# Editing a minibinder against a GNAT family acetyltransferase

The target was an acetyltransferase (GNAT) family protein from unclassified Oscillospiraceae.

Target sequence: MRLVGFVSFLQEPLNEFFAKVRPESGRVFDPEGKHKDLTDIANNFRHFWVMMDDDQEIIGTIAIQDLKFDERYKEVLHRNCGEIKCYYLLKEYHGQGYGKEMMRFAIDQARSFGYNWLYLDSISTKSEAAIAIYKQFGFEEISRYNDNESADVFMRMKL

Starting binder sequence: MKAEEMSDEQFLLFVDFMRKVLKYYEKKYGKEKGKKYFKRIIRLDTKEELKEALRKEGFPEWLIKELN

Backbone model:
């Protein structure tokens, strides 16, 4: 089991991974519309990691993006912040510590990048296991900080 | 050489090579059987064992030579 940075030849297997993992949580995968950015990781994500099993299959992902300050949400947003994106794990690998391993790695990377805070949003009815992980790492619930209307849970942690 | 002993760069080059091998198995045997046969050879312990197994399967030598 290894966690490695994205390289371009992983794009094709990542497309197949997203088509599998998003429906597992009741999400839609729309690679020609809403999720077009996922079909071109190299140009749309600055920090993207892939977890691969011993058979070299992709089992999970996690990414960090810059979170731009938005004055509309100034009551909860700090400056110089990161945002967790694309935190996915195949359902058959749930409950074995891999999700926690990816999150721990991402938090360590976010600290090394010099972010002051790390944010995320989620969907409470589709991400119960992930939200439990977030709380274990010290994420706290906050009010909305972005325009993602699909999300109903918003969290942050101090780095 | 074991996977846990590779640098990230060596590991990713090996992953890229093995993806080409998987595609060859899938073309030859179909997706389900090809993946089953691929999983058998991915567990071989040495590069020499892997090269020999690929030669016995009729893989082209130009592909086998990429395993370096």
């Amino acid at each position: 089991m290894r966690l490695v940075g994205f390289v371009s030849f992983l794009q094709e297997p990542l497309n197949e991974f997203f088509a599998k993992v998003r429906p597992e949580s009741g999400r839609v995968f729309d690679p020609e519309g809403k999720h077009k950015d996922l079909t071109d990781i190299a140009n749309n994500f600055r920090h993207f990691w892939v977890m691969m099993d011993d058979d070299q299959e992709i089992i999970g992902t996690i990414a960090i993006q810059d979170l731009k300050f938005d004055e509309r949400y100034k009551e909860v947003l700090h400056r110089n912040c990161g945002e967790i994106k694309c935190y996915y794990l195949l359902k058959e690998y749930h409950g074995q510590g891999y999700g926690k391993e990816m999150m721990r790695f991402a938090i360590d990377q976010a600290r090394s990048f010099g972010y002051n805070w790390l944010y995320l949003d989620s969907i409470s009815t589709k991400s119960e296991a992930a939200i439990a992980i977030y709380k274990q790492f010290g994420f706290e619930e906050i009010s909305r900080y972005n325009d993602n209307e699909s999300a109903d849970v918003f969290m942050r942690m101090k780095l | 050489m074991k996977a846990e002993e590779m640098s990230d760069e060596q590991f990713l080059l090996f992953v890229d090579f093995m993806r080409k091998v998987l595609k060859y198995y899938e073309k030859k045997y179909g997706k389900e059987k090809g993946k089953k046969y691929f999983k058998r050879i991915i567990r071989l312990d040495t590069k020499e064992e892997l090269k020999e197994a690929l030669r016995k399967e009729g893989f082209p030598e130009w592909l086998i030579k990429e395993l370096n």

All structures and binding effects described here were computed, not measured.

1. The first variant carried I42L in binder helix 2, where isoleucine lay against target D55 and Q56. Predicted affinity increased, and this became the current lead. Leucine kept both partners, while binder R19 gained contact with target F9 and binder K39 with target D55. Moving the side-chain branch away from the backbone may have let the helices settle more snugly.

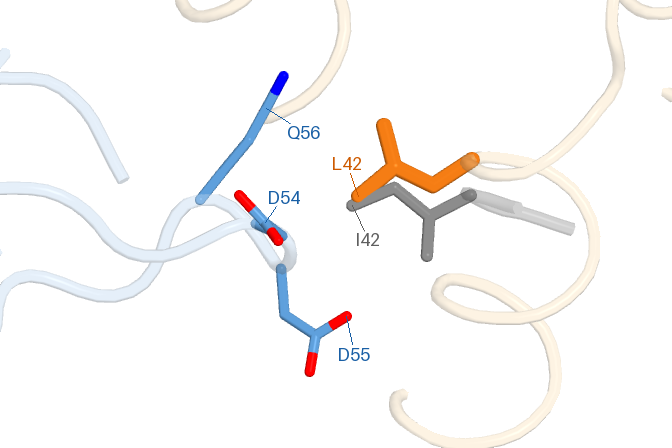
I42L is shown with the old side chain in gray, the new one in orange, and target D54, D55 and Q56 in blue. These views use one predicted model apiece and draw its polar contacts as dashes; some don't hold up in repeat predictions, and the text doesn't count them.

2. In binder helix 1, F11I replaced a ring that rested on target R2 and V4. Predicted binding was far weaker, and the edit was dropped. The binder could no longer be placed reliably. A flat ring can cover both an arginine and a valine, which the smaller, branched isoleucine probably could not.

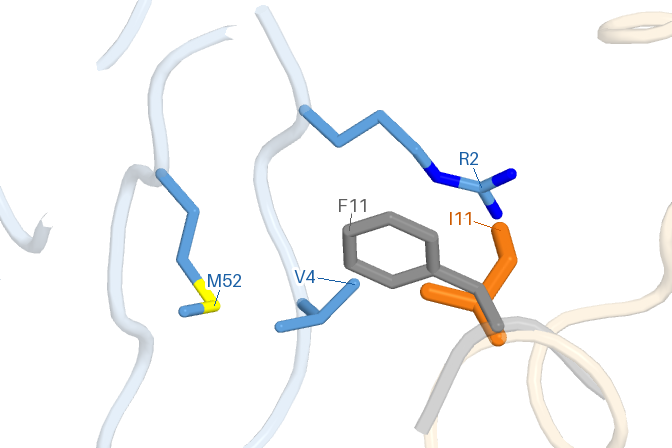
F11I is overlaid on the earlier design's pose, beside target R2, V4 and M52.

3. F14V shortened a helix 1 residue that only grazed target Q56. The variant was a poorer predicted binder, so F14 stayed. No dependable binding arrangement emerged. So faint a contact hardly explained the loss; the ring may have supported the binder's fold, or valine may have suited the helix less well.

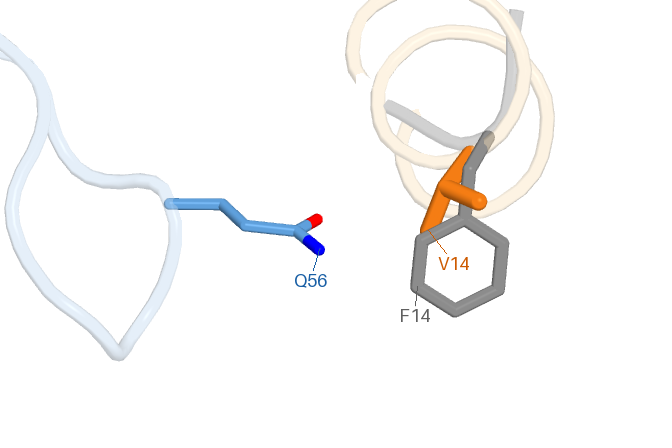
F14V is shown near target Q56.

4. D16Y, K35Y and L42F came together. Binder D16 in helix 1 had touched target F9; in helix 2, K35 had formed a salt bridge with target E57, and L42 had met target D55 and Q56. Predicted affinity decreased sharply, and none was kept. The binder's placement became uncertain. Crowding by the new rings or loss of the charge pair could have contributed, but no single edit could be blamed.

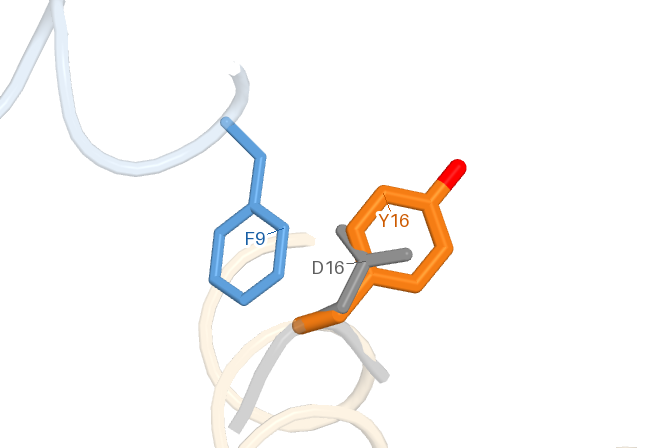
D16Y is shown beside target F9.

5. L12W enlarged a helix 1 leucine that nestled among target V4, V7 and F9. The edit was predicted to be very harmful and was discarded. There was no trustworthy model of the new contacts, but tryptophan was plausibly too bulky for this patch, however well its greasy character matched.

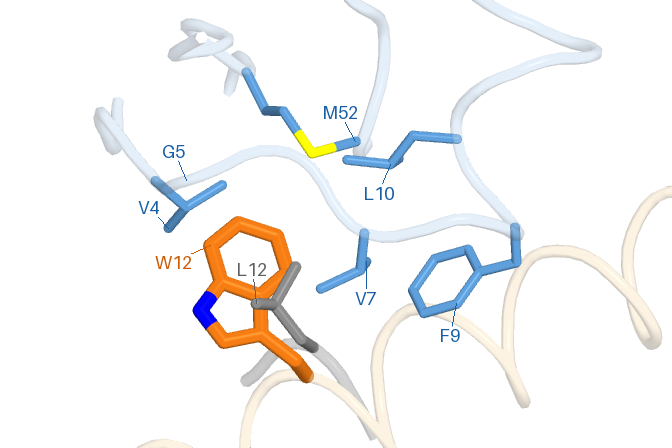
L12W is overlaid on the earlier design's pose, among target V4, G5, V7, F9, L10 and M52.

6. L22R put a positive charge at a helix 1 position that had no lasting contact with the target. Predicted binding was stronger, making this the current lead. Arginine formed a salt bridge with target E57, although binder R19 lost contact with target P13. Reaching the target's acidic loop probably outweighed that loss.

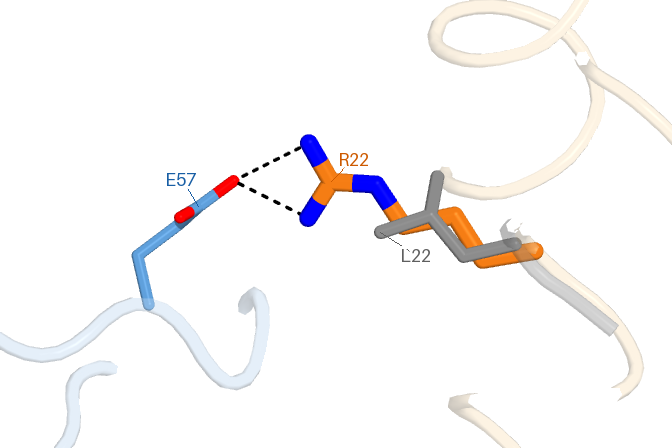
L22R is shown with target E57.

7. D16E lengthened the helix 1 aspartate touching target F9 by one methylene group. It was predicted to be helpful and joined the current lead. Glutamate still met F9, and binder R19 regained target P13. With the charge unchanged, the extra length may have offered the target's ring a better surface to rest against.

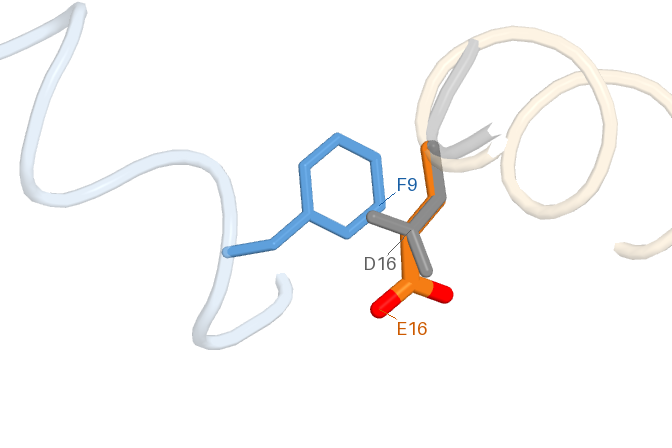
D16E is shown next to target F9.

8. S7T altered the loop before binder helix 1, where serine shared a backbone hydrogen bond with target R2. Predicted affinity was about the same, and the current lead stood. Threonine kept the bond, as might be expected of an interaction made through the main chain.

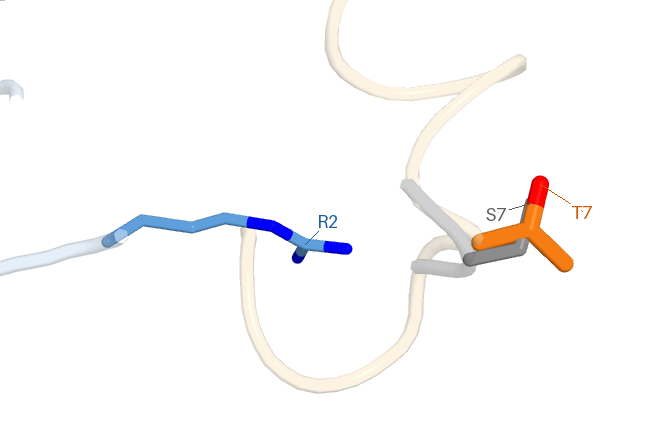
S7T is shown with target R2.

9. This variant combined A3I, K35N and L42M. Binder A3, in the opening loop, had a backbone hydrogen bond with target R2, while K35 paired with target E57 and L42 touched target D55 and Q56. It was a much poorer predicted binder and was set aside. I3 kept the bond, but N35 lost the salt bridge and M42 retained only D55. Binder M18 also lost target Q56, which binder F11 picked up, and binder K39 lost both its packing and its salt bridge with target D55. A loosened hold on the acidic loop seemed likely, though the edits' effects could not be separated.

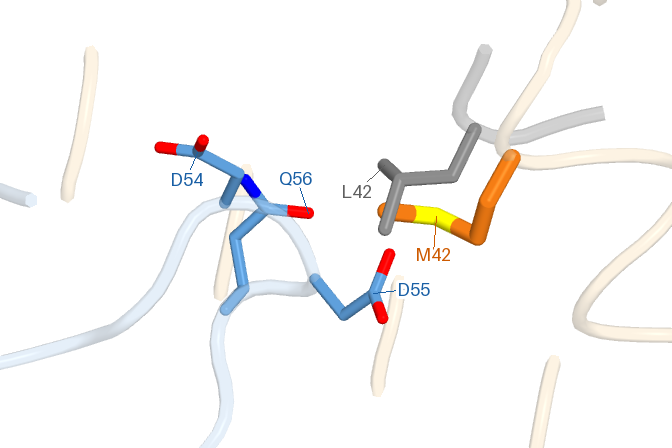
L42M is shown beside target D54, D55 and Q56.

10. R19M removed the charge from a helix 1 residue that lay along target F9 and P13 and formed a salt bridge with target E12. Predicted affinity decreased greatly, so arginine remained. Methionine preserved the contacts with F9 and P13 but could not pair with E12, suggesting that the charged tip supplied much of this position's value.

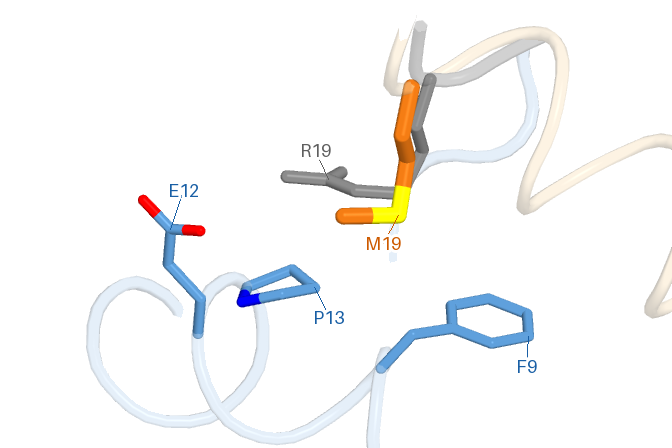
R19M is shown with target F9, E12 and P13.

11. Q10E introduced an acid at a helix 1 position with no regular partner on the target. The edit was predicted to be harmless but brought no clear gain and was not adopted. Glutamate found no partner either, which probably explained the tolerance.

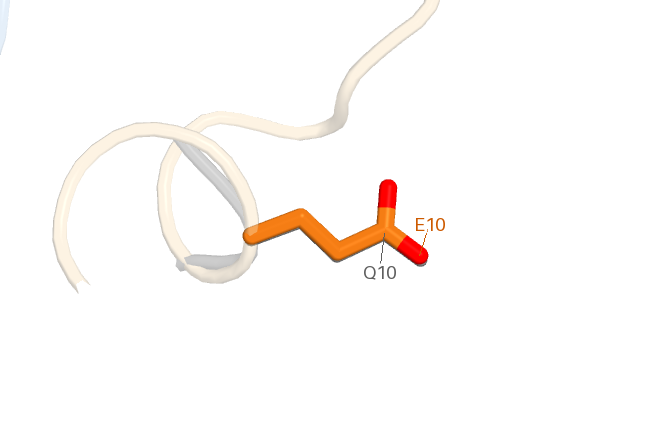
Q10E is shown with no target residue close enough to draw.

12. F11Y, L12D and F14T were made together in helix 1. Binder F11 had covered target R2 and V4, L12 had met target V4, V7 and F9, and F14 had brushed target Q56. Predicted binding was much weaker, and all were dropped. The complex could not be modelled with confidence. Burying aspartate among nonpolar residues was a plausible cost, but the other edits added polarity too and may have shared the blame.

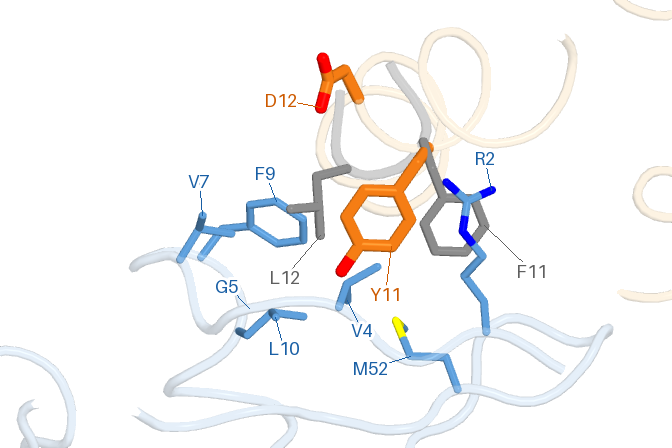
F11Y and L12D are overlaid on the earlier design's pose, near target residues including R2, V4, V7 and F9.

13. F11H placed a different aromatic ring where binder F11 met target R2 and V4. This variant was a far poorer predicted binder, and the current lead was retained. Its position on the target was unresolved. Together with F11I, the result suggested that neither a small polar ring nor a branched hydrocarbon could replace phenylalanine's broad, nonpolar face.

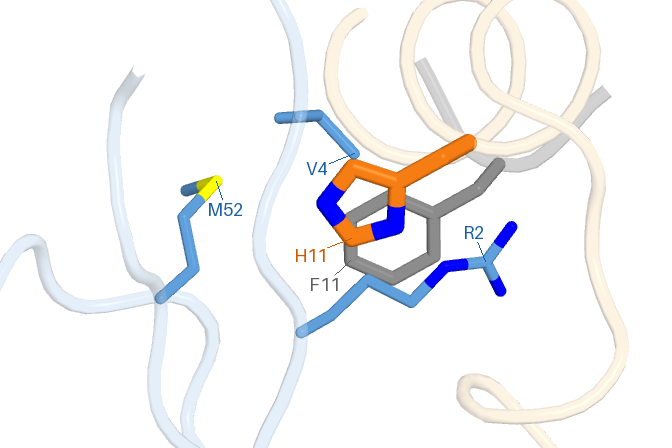
F11H is overlaid on the earlier design's pose, next to target R2, V4 and M52.

14. R22Q exchanged the helix 1 arginine paired with target E57 for a neutral amide. Predicted affinity decreased, and R22 stayed. Glutamine, like the original leucine, made no persistent contact. This supported the inference that arginine's charge and reach mattered, and that simply being polar was not enough.

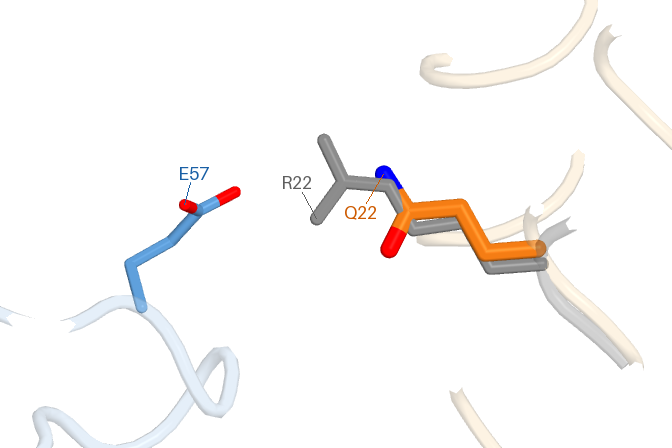
R22Q is shown near target E57.

15. E66Q neutralized a glutamate in binder helix 4 that had no stable contact with the target. Predicted binding was essentially unchanged, and the edit was left out. Glutamine also stayed clear of the interface, so the charge there appeared to matter little.

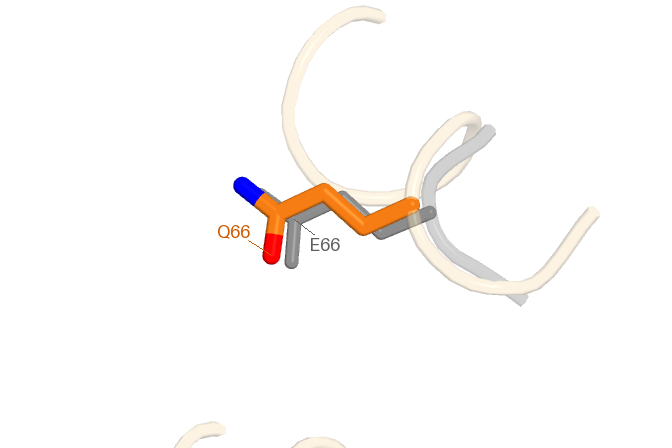
E66Q is shown without target residues, none being near enough to draw.

16. A3T and S7T in the opening loop were combined with E57D in binder helix 3. Both loop residues had backbone hydrogen bonds with target R2, whereas the binder's own E57 had no steady partner on the target. Predicted affinity increased, and the variant became the current lead. Both threonines kept their bonds and D57 remained unengaged, so the contacts did not explain the gain. S7T alone had been neutral, leaving the other edits or the combination as possible causes.

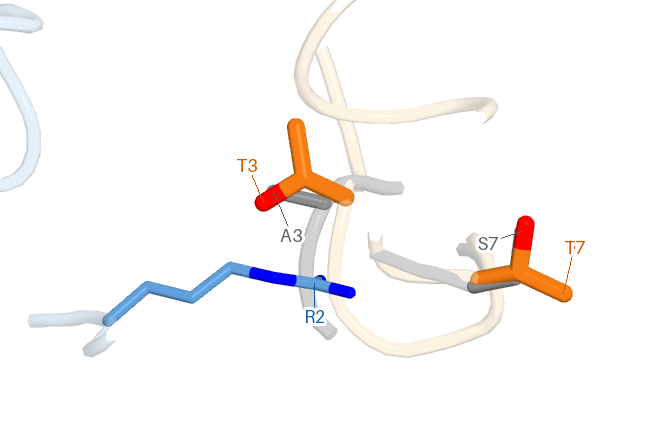
A3T and S7T are shown beside target R2.

17. L13E in helix 1 was joined by F38V and I41A in helix 2. Of these binder residues, only F38 reached the target, lightly touching D55 and Q56. Predicted affinity held roughly level, and the edits were not carried forward. None of the new residues made a lasting contact, suggesting that the touch from F38 had been dispensable.

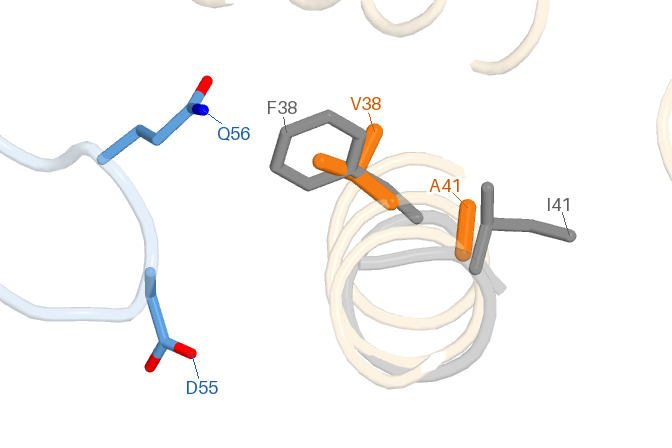
F38V and I41A are shown with target D55 and Q56.

The best design overall was variant 16, which carried A3T, S7T, D16E, L22R, I42L and E57D. It was a far better predicted binder than the starting design, and its interface was modelled with confidence.

Final binder sequence: MKTEEMTDEQFLLFVEFMRKVRKYYEKKYGKEKGKKYFKRILRLDTKEELKEALRKDGFPEWLIKELN

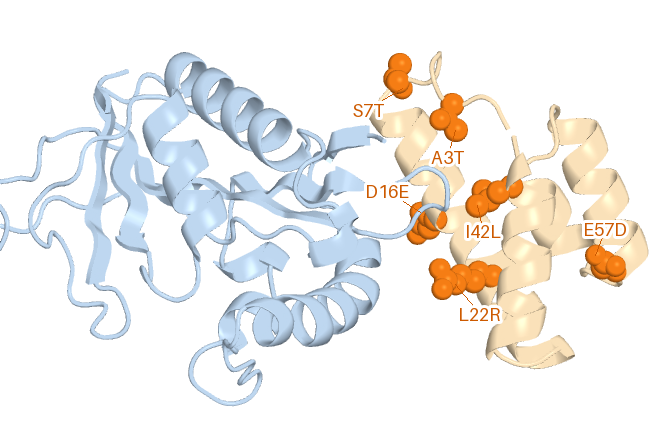
The whole final complex is shown with the target in pale blue, the binder in pale orange, and side chains that differ from the start as orange spheres.

For this target, the predictions favored a closely fitted nonpolar center on binder helix 1: phenylalanine at 11 against target R2 and V4, and leucine at 12 against target V4, V7 and F9. Binder V15, touching target F9, M52 and Q56, and binder M18, touching Q56, extended that surface but were never edited. Glutamate was preferred to aspartate at binder position 16, beside target F9, and leucine to isoleucine at 42, against target D55 and Q56.

Around that center, the predictions favored long, positive side chains facing the target's acids, most clearly binder R19 with target E12 and binder R22 with target E57. Further salt bridges, not tested by direct edits, joined binder K23 to target E12, binder K39 and R43 to target D55, and binder D8 to target R2. The binder's opening loop also held R2 through backbone hydrogen bonds at positions 3, 6 and 7.

The predictions argued against smaller or more polar replacements for binder F11, tryptophan at 12, valine at 14 despite its marginal contact, and removing the charge at 19 or 22. Aspartate at 12 and replacements for K35 and L42 were also suspect, though tried only in combinations. Positions off the interface, such as 10 and 66, tolerated the edits tried but offered no clear predicted gain.